Engineer: What surface does this minibinder cover on its target, an ACT domain-containing protein from Planctomycetota?

Target: MYVATQFSIFMVNKPGVLAQVLGEFARAKINIMAITMMDSVEHGVMRIVFAEPVKAREVLLKLNMPCNETEVLCVNLDNKSGALAAIAEKLAKNHINIGYAYCTAGAKGGRTTGVLKVADVKKAMKILQQNSRKSSKSQPLVRRPQSPRK

Starting binder: SKKKEKEKKRRNRRIIRLLSKIFDLANRAIINFPMGKGSEEIMEKAEELQREAEKLMNAFGEGKIDDKEMIKKLEKLLKEAEKMDKELEKLLRQ

In silico complex, binder last:
Amino acid sequence: MYVATQFSIFMVNKPGVLAQVLGEFARAKINIMAITMMDSVEHGVMRIVFAEPVKAREVLLKLNMPCNETEVLCVNLDNKSGALAAIAEKLAKNHINIGYAYCTAGAKGGRTTGVLKVADVKKAMKILQQNSRKSSKSQPLVRRPQSPRK
Amino acid sequence: SKKKEKEKKRRNRRIIRLLSKIFDLANRAIINFPMGKGSEEIMEKAEELQREAEKLMNAFGEGKIDDKEMIKKLEKLLKEAEKMDKELEKLLRQ
Repeated sequence: MYVATQFSIFMVNKPGVLAQVLGEFARAKINIMAITMMDSVEHGVMRIVFAEPVKAREVLLKLNMPCNETEVLCVNLDNKSGALAAIAEKLAKNHINIGYAYCTAGAKGGRTTGVLKVADVKKAMKILQQNSRKSSKSQPLVRRPQSPRK
Repeated sequence: SKKKEKEKKRRNRRIIRLLSKIFDLANRAIINFPMGKGSEEIMEKAEELQREAEKLMNAFGEGKIDDKEMIKKLEKLLKEAEKMDKELEKLLRQ
């Protein structure tokens, strides 16, 4: 899990603007980690997390597209039932407001990325990492039962 | 012509709305999938819908499909997403 930059790109109502934006990402070979699309009253909003936000920012500047940047929390979901809901519940118990969440599937057989817009990204990271650190440090000598998986 | 440009603007907006609905339904399935309950089939379908939407977006951005073909493919994908959402609603009412 990590903090990332989300870009919100305002898809102005022009002929072919979506193809233009997606085309520039493809030509620049930008690696997209998570993406969703919102429908607003007057325009769409594309929300994207990139692997290389500095490179993505340069491309978006050249496109002269209106966009905003904000910090989000990214989590790799191991395709477990209720994994994102469990994260949201833990943050809520610790009084961290969640503005929204979305997911993007990875390659087939890969990991789904969950994206959460939260009020306090640093506090959220600290809370969620506490359980991970407590469980992880003595692994080599103790074998856990593994779930069947492909 | 102004008429053809207006039609392309309309198709661009249509594509954005179709993508928004597909992502919203797929995200809803993944986010509302209850801990320790639900159908792994619905989760897998939601992930497949996202992959197919992203594949179409890549093809569209690369110019491999035009806006009319993109709309046709997204309308088919939205029907699949709506079918999945009905199945999810049945599970959530249990």

Analyst: Its two helices cover target strands around Met37 and Cys103, plus neighboring loops and helices. Every structure and effect here comes from comparing computed models, not from measurement. Each mutant is compared with the template, the best design so far.

Engineer: Could N27W/E47Y give the binder a tighter hold?

Analyst: No, a far looser one is predicted, with no reliable placement. In the template, binder Asn27 hydrogen-bonds to target Thr36 and the Cys103 backbone, and binder Glu47 to target Thr112. Bulky rings may disrupt these polar links.

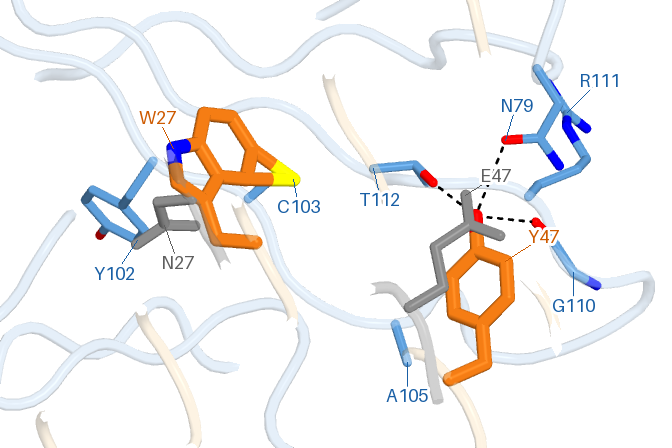
N27W/E47Y, with old side chains gray, new ones orange, and target residues including Cys103 and Thr112 blue. The close-ups each come from a single predicted structure, whose polar contacts are dashed; the text goes by what most predictions agree on, which may be fewer bonds.

Engineer: How does K9Y/M35Y compare with the template?

Analyst: It probably underperforms badly. Binder Lys9 lies against target Asn13 and Pro15, and binder Met35 against target Gly82 and Ala86. The mutant docks differently, its Tyr9 meeting target Met65 and Pro66 and its Tyr35 finding no steady partner.

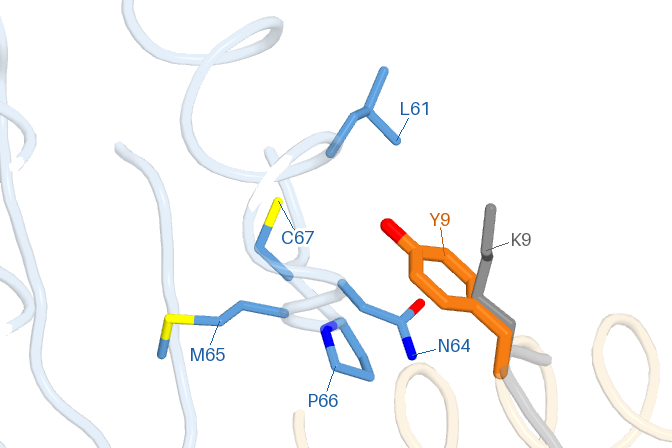
K9Y with target Met65 and Pro66.

Engineer: Does R17K/M35L bind more tightly?

Analyst: No, far less tightly in the model, which finds no dependable pose. Binder Arg17 forms a salt bridge with target Asp39. Lysine keeps the charge and leucine stays hydrophobic, so the contacts don't readily explain so large a loss.

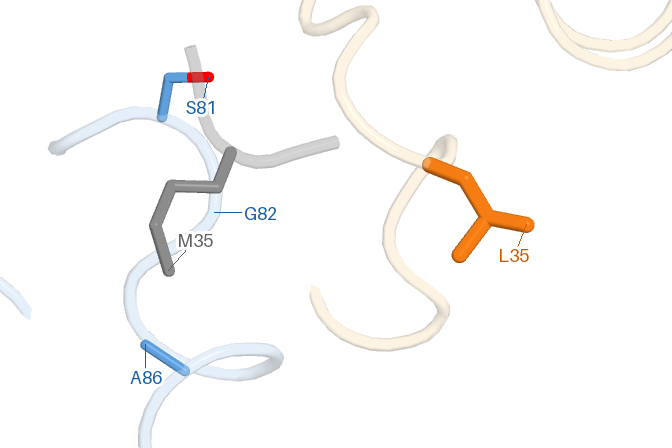
M35L overlaid on the template's pose, with target Gly82 and Ala86.

Engineer: Does I30M/Q50N push affinity up or down?

Analyst: Up, by prediction, making this the template. Binder Met30 touches target Cys103, as isoleucine does. Binder Asn50 keeps glutamine's hydrogen bonds to the target's Cys103 and Ala105 backbone and adds packing against Ala105, although binder Ser20 loses its bond to target Asp39. The shorter amide may fit better, but neither replacement is tested alone.

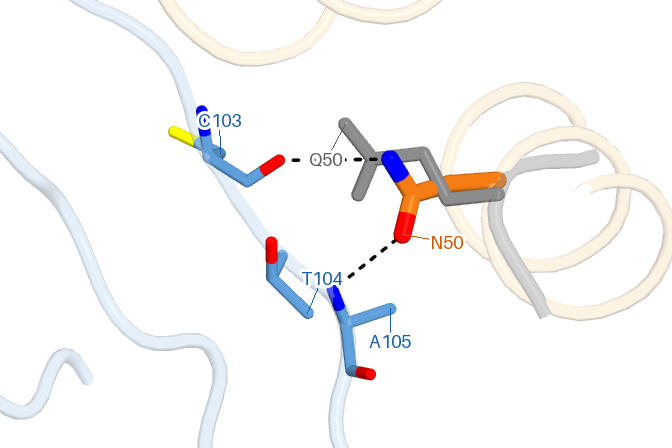
Q50N with target Cys103, Thr104 and Ala105.

Engineer: Does N12Q/M30I improve affinity?

Analyst: No, predicted affinity drops sharply, and the placement becomes uncertain. Binder Asn12 hydrogen-bonds to the backbone of target Lys14, Val17 and Leu18. Since M30I merely restores the starting residue, glutamine's extra length is the likelier problem.

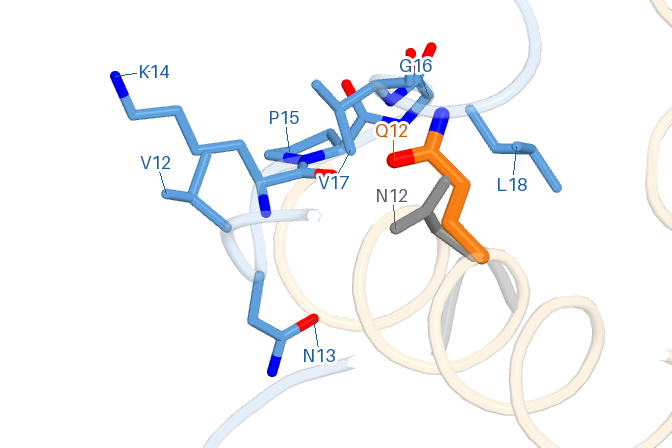
N12Q overlaid on the template's pose, with target Lys14, Val17 and Leu18.

Engineer: Could I31M/E54M tighten the hold?

Analyst: No, the modelled hold stays similar, and the template stands. Binder Met31 keeps target Ala101 and adds Leu84 and Cys103, while binder Met54 keeps target Ile35 and adds Thr104. The extra contact brings no clear benefit.

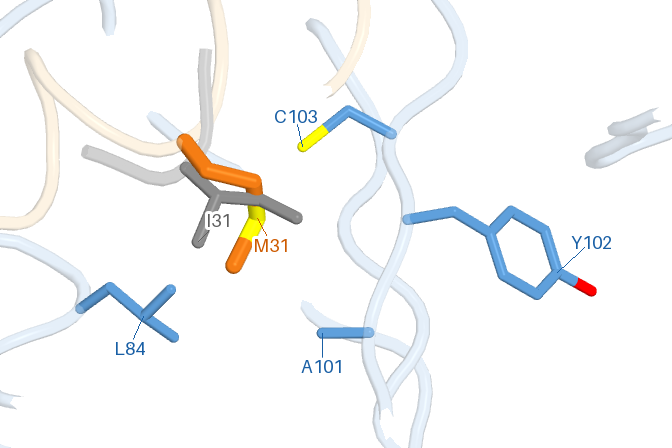
I31M with target Leu84, Ala101 and Cys103.

Engineer: Evaluate L19I/F23I against the template.

Analyst: It probably falls far short, with no convincing pose. Binder Leu19 and Phe23 both rest on target Met37, and the ring also covers target Thr36. Isoleucine is hydrophobic too, but branches nearer the backbone, so shape seems to matter.

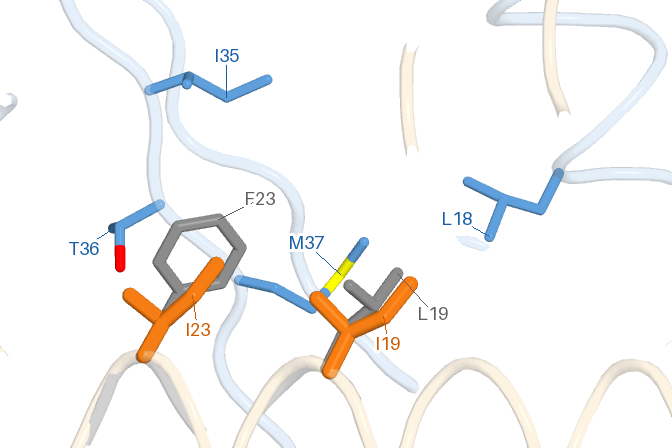
L19I/F23I overlaid on the template's pose, with target Thr36 and Met37.

Engineer: Does N50D/F60L bind more tightly?

Analyst: No, much less tightly, according to the prediction. The binder relocates, its residue 50 leaving target Cys103 and Ala105, and its residue 60 trading target Leu18 and Ala19 for Phe10 and His43. Aspartate lacks asparagine's hydrogen-bond donor, which may undo the backbone pairing.

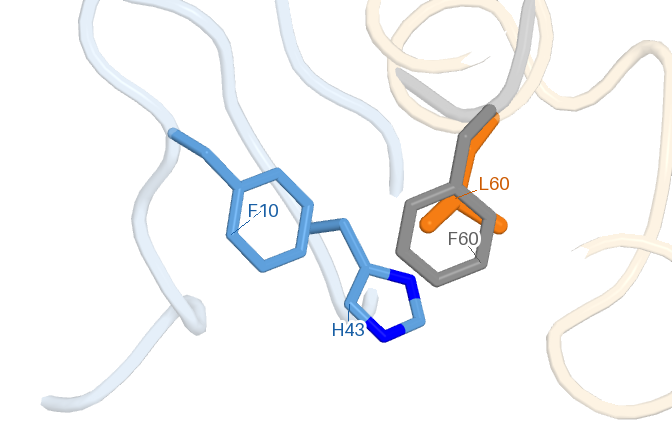
F60L with target Phe10 and His43.

Engineer: Which way does N27Y/M35K move affinity?

Analyst: Far down, as modelled. Binder Tyr27 only grazes target Ala101 and Tyr102, without asparagine's hydrogen bonds, and binder Lys35 has no stable contact where methionine brushes target Gly82. The binder shifts and loses its Arg17 salt bridge.

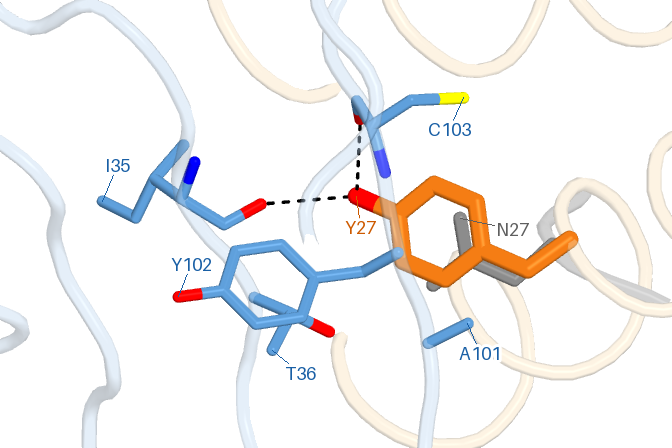
N27Y with target Thr36, Ala101 and Tyr102.

Engineer: Tell me whether K9D/R17E improves affinity.

Analyst: No, computed affinity drops. Binder Asp9 keeps target Pro15 but loses Asn13, and binder Glu17 scarcely reaches target Asp39. Putting like charges in place of a salt bridge plausibly contributes.

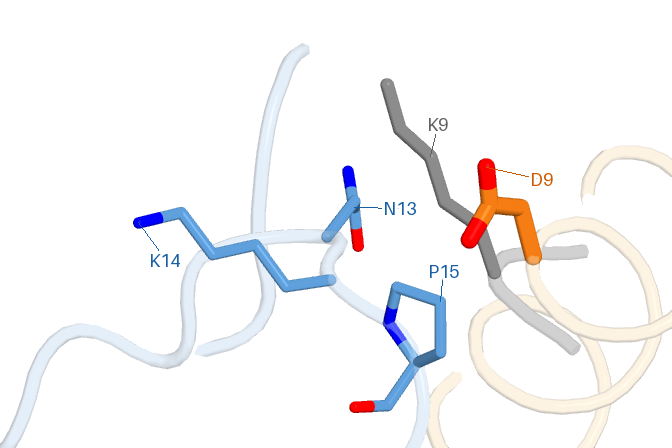
K9D with target Asn13, Lys14 and Pro15.

Engineer: Could R17A/N27W strengthen the hold?

Analyst: No, a much weaker hold is expected, and no clear pose emerges. Alanine cannot bridge to target Asp39, and tryptophan probably cannot reproduce asparagine's bonds to target Thr36 and Cys103. Either could be responsible.

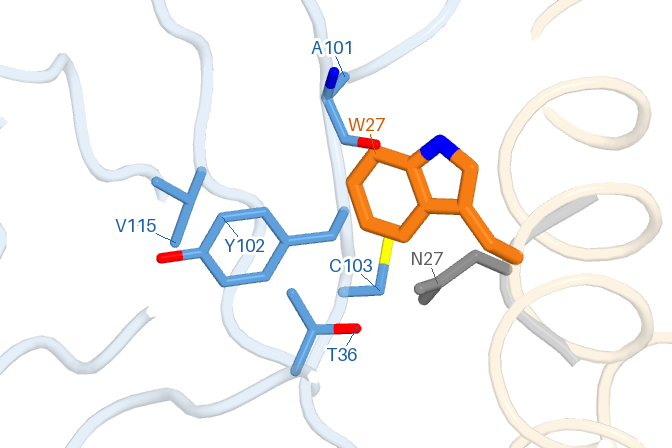
N27W overlaid on the template's pose, with target Thr36, Tyr102 and Cys103.

Engineer: How does N12Q/R13I fare against the template?

Analyst: It probably does far worse. The binder shifts, and neither new residue keeps steady contact. Its Asn12 bonds disappear, along with its Arg13 salt bridge to target Asp39 and hydrogen bond to the target's Ser40 backbone.

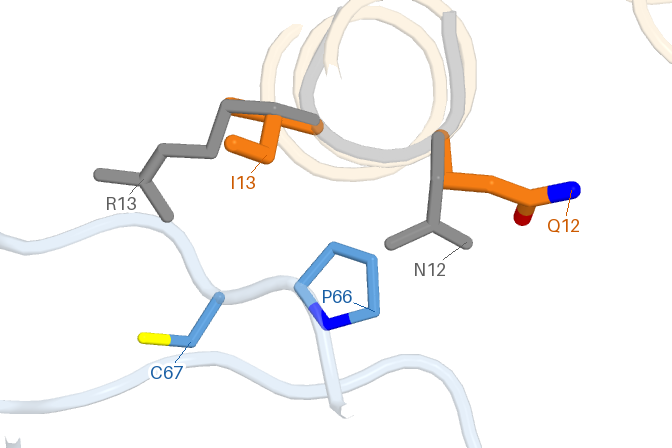
N12Q/R13I with target Pro66 and Cys67.

Engineer: Is S20I/E62P a tighter binder?

Analyst: No, it is predicted to be far weaker, with no trustworthy placement. Small binder Ser20 sits against target Met37, Met38 and Asp39, where isoleucine may not fit. Binder Glu62 only skims target Ala26, but proline could distort the binder's second helix.

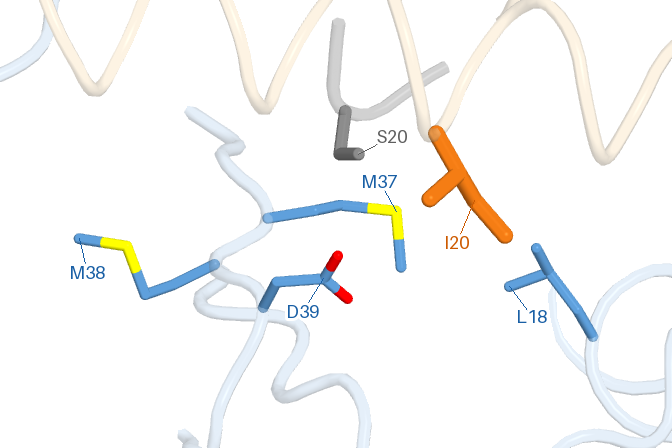
S20I with target Met37, Met38 and Asp39.

Engineer: Does I16T/M30K send affinity up or down?

Analyst: Steeply down in the prediction, which settles on no pose. Binder Ile16 nestles against target Met11 and Met37, and binder Met30 against target Cys103. Polar or charged replacements presumably suit these hydrophobic partners poorly.

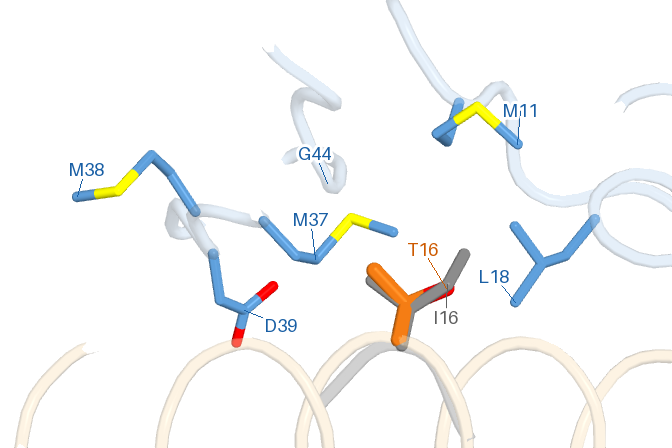
I16T overlaid on the template's pose, with target Met11 and Met37.

Engineer: Is affinity better with R13S/R51D?

Analyst: No, modelled affinity falls. Binder Ser13 hydrogen-bonds to target Asn13 but gives up the Asp39 salt bridge. Binder Asp51 keeps target Ala105 while losing arginine's contacts with Gly106, Ala107 and Lys108. Both replacements may simply lack the reach.

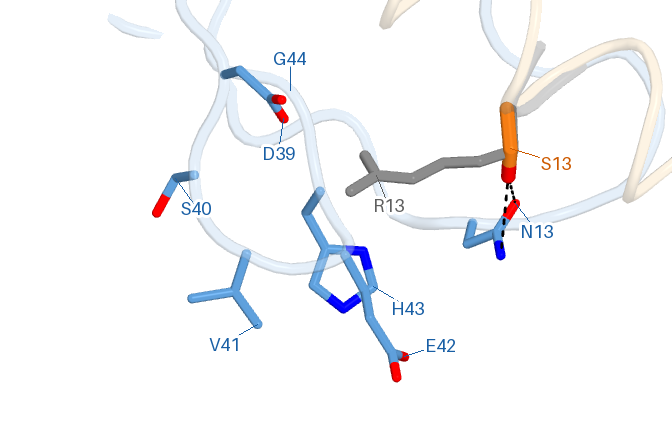
R13S with target Asn13, Asp39 and Ser40.

Engineer: Could P34L/F60L give a tighter hold?

Analyst: Yes, a tighter hold is predicted, and this becomes the template. Binder Pro34 has no steady contact, whereas Leu34 packs against target Leu77 and makes backbone-to-backbone hydrogen bonds with target Gly82 through Ala85. Binder Phe33 also gains a backbone bond to target Gly82. Removing proline frees a backbone NH and may let this segment adapt. Binder Leu60 keeps phenylalanine's partners, target Leu18 and Ala19, though the two replacements' contributions are not separated.

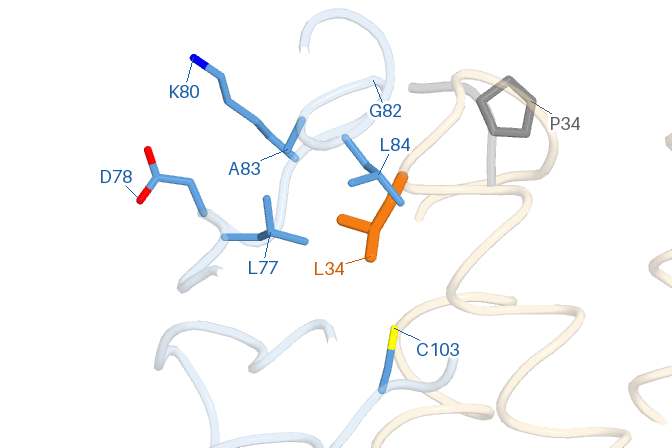
P34L with target Leu77, Gly82, Ala83 and Leu84.

Engineer: Evaluate N12Y/N27Y against the template.

Analyst: It probably underperforms. Binder Tyr12 exchanges asparagine's hydrogen bonds for a bond to the target's Val12 backbone. Binder Tyr27 bonds to the backbone of target Ile35 and Cys103 but loses the Thr36 bond. The rings are accommodated, yet apparently suit the surface less well than the pair of amides.

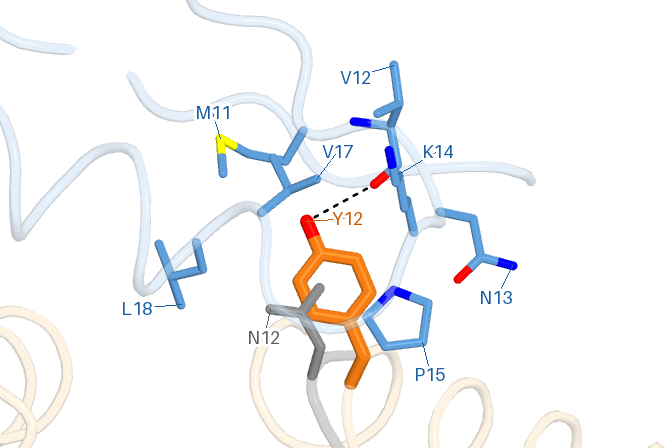
N12Y with target Val12, Lys14, Pro15 and Leu18.

Engineer: Which design is best overall?

Analyst: The one carrying I30M/P34L/Q50N/F60L, predicted to bind far better than the start, with a confidently modelled interface: SKKKEKEKKRRNRRIIRLLSKIFDLANRAMINFLMGKGSEEIMEKAEELNREAEKLMNALGEGKIDDKEMIKKLEKLLKEAEKMDKELEKLLRQ

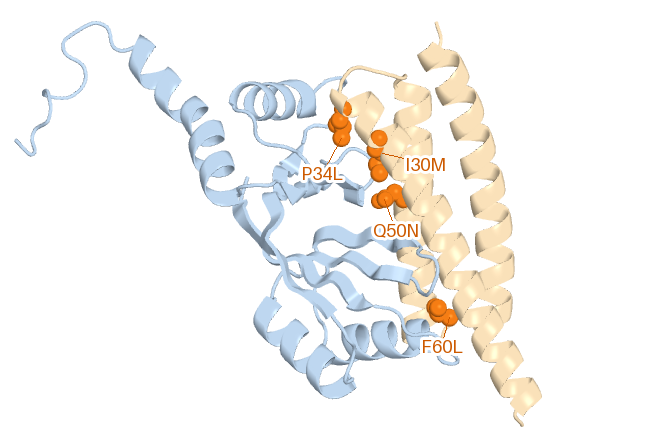
The final complex, with the target pale blue, the binder pale orange, and side chains that differ from the start as orange spheres.

Engineer: What does this target want from a binder?

Analyst: The predictions favor short amides that bond to the target's backbone, with asparagine at binder positions 12, 27 and 50. They favor binder Ile16, Leu19 and Phe23 as hydrophobic cover for target Met37, a small residue at binder position 20, and arginines at 13 and 17 near target Asp39, though only binder Arg13 keeps that salt bridge in the final design. Binder positions 30 and 60 suit hydrophobic side chains, and 34 suits leucine, with its backbone free to pair near target Gly82.

They disfavor enlarging or charging those amides, making the hydrophobic contacts polar, putting an acid opposite target Asp39, and adding proline to a helix. Because every mutant pairs two replacements, each single-position preference remains an inference.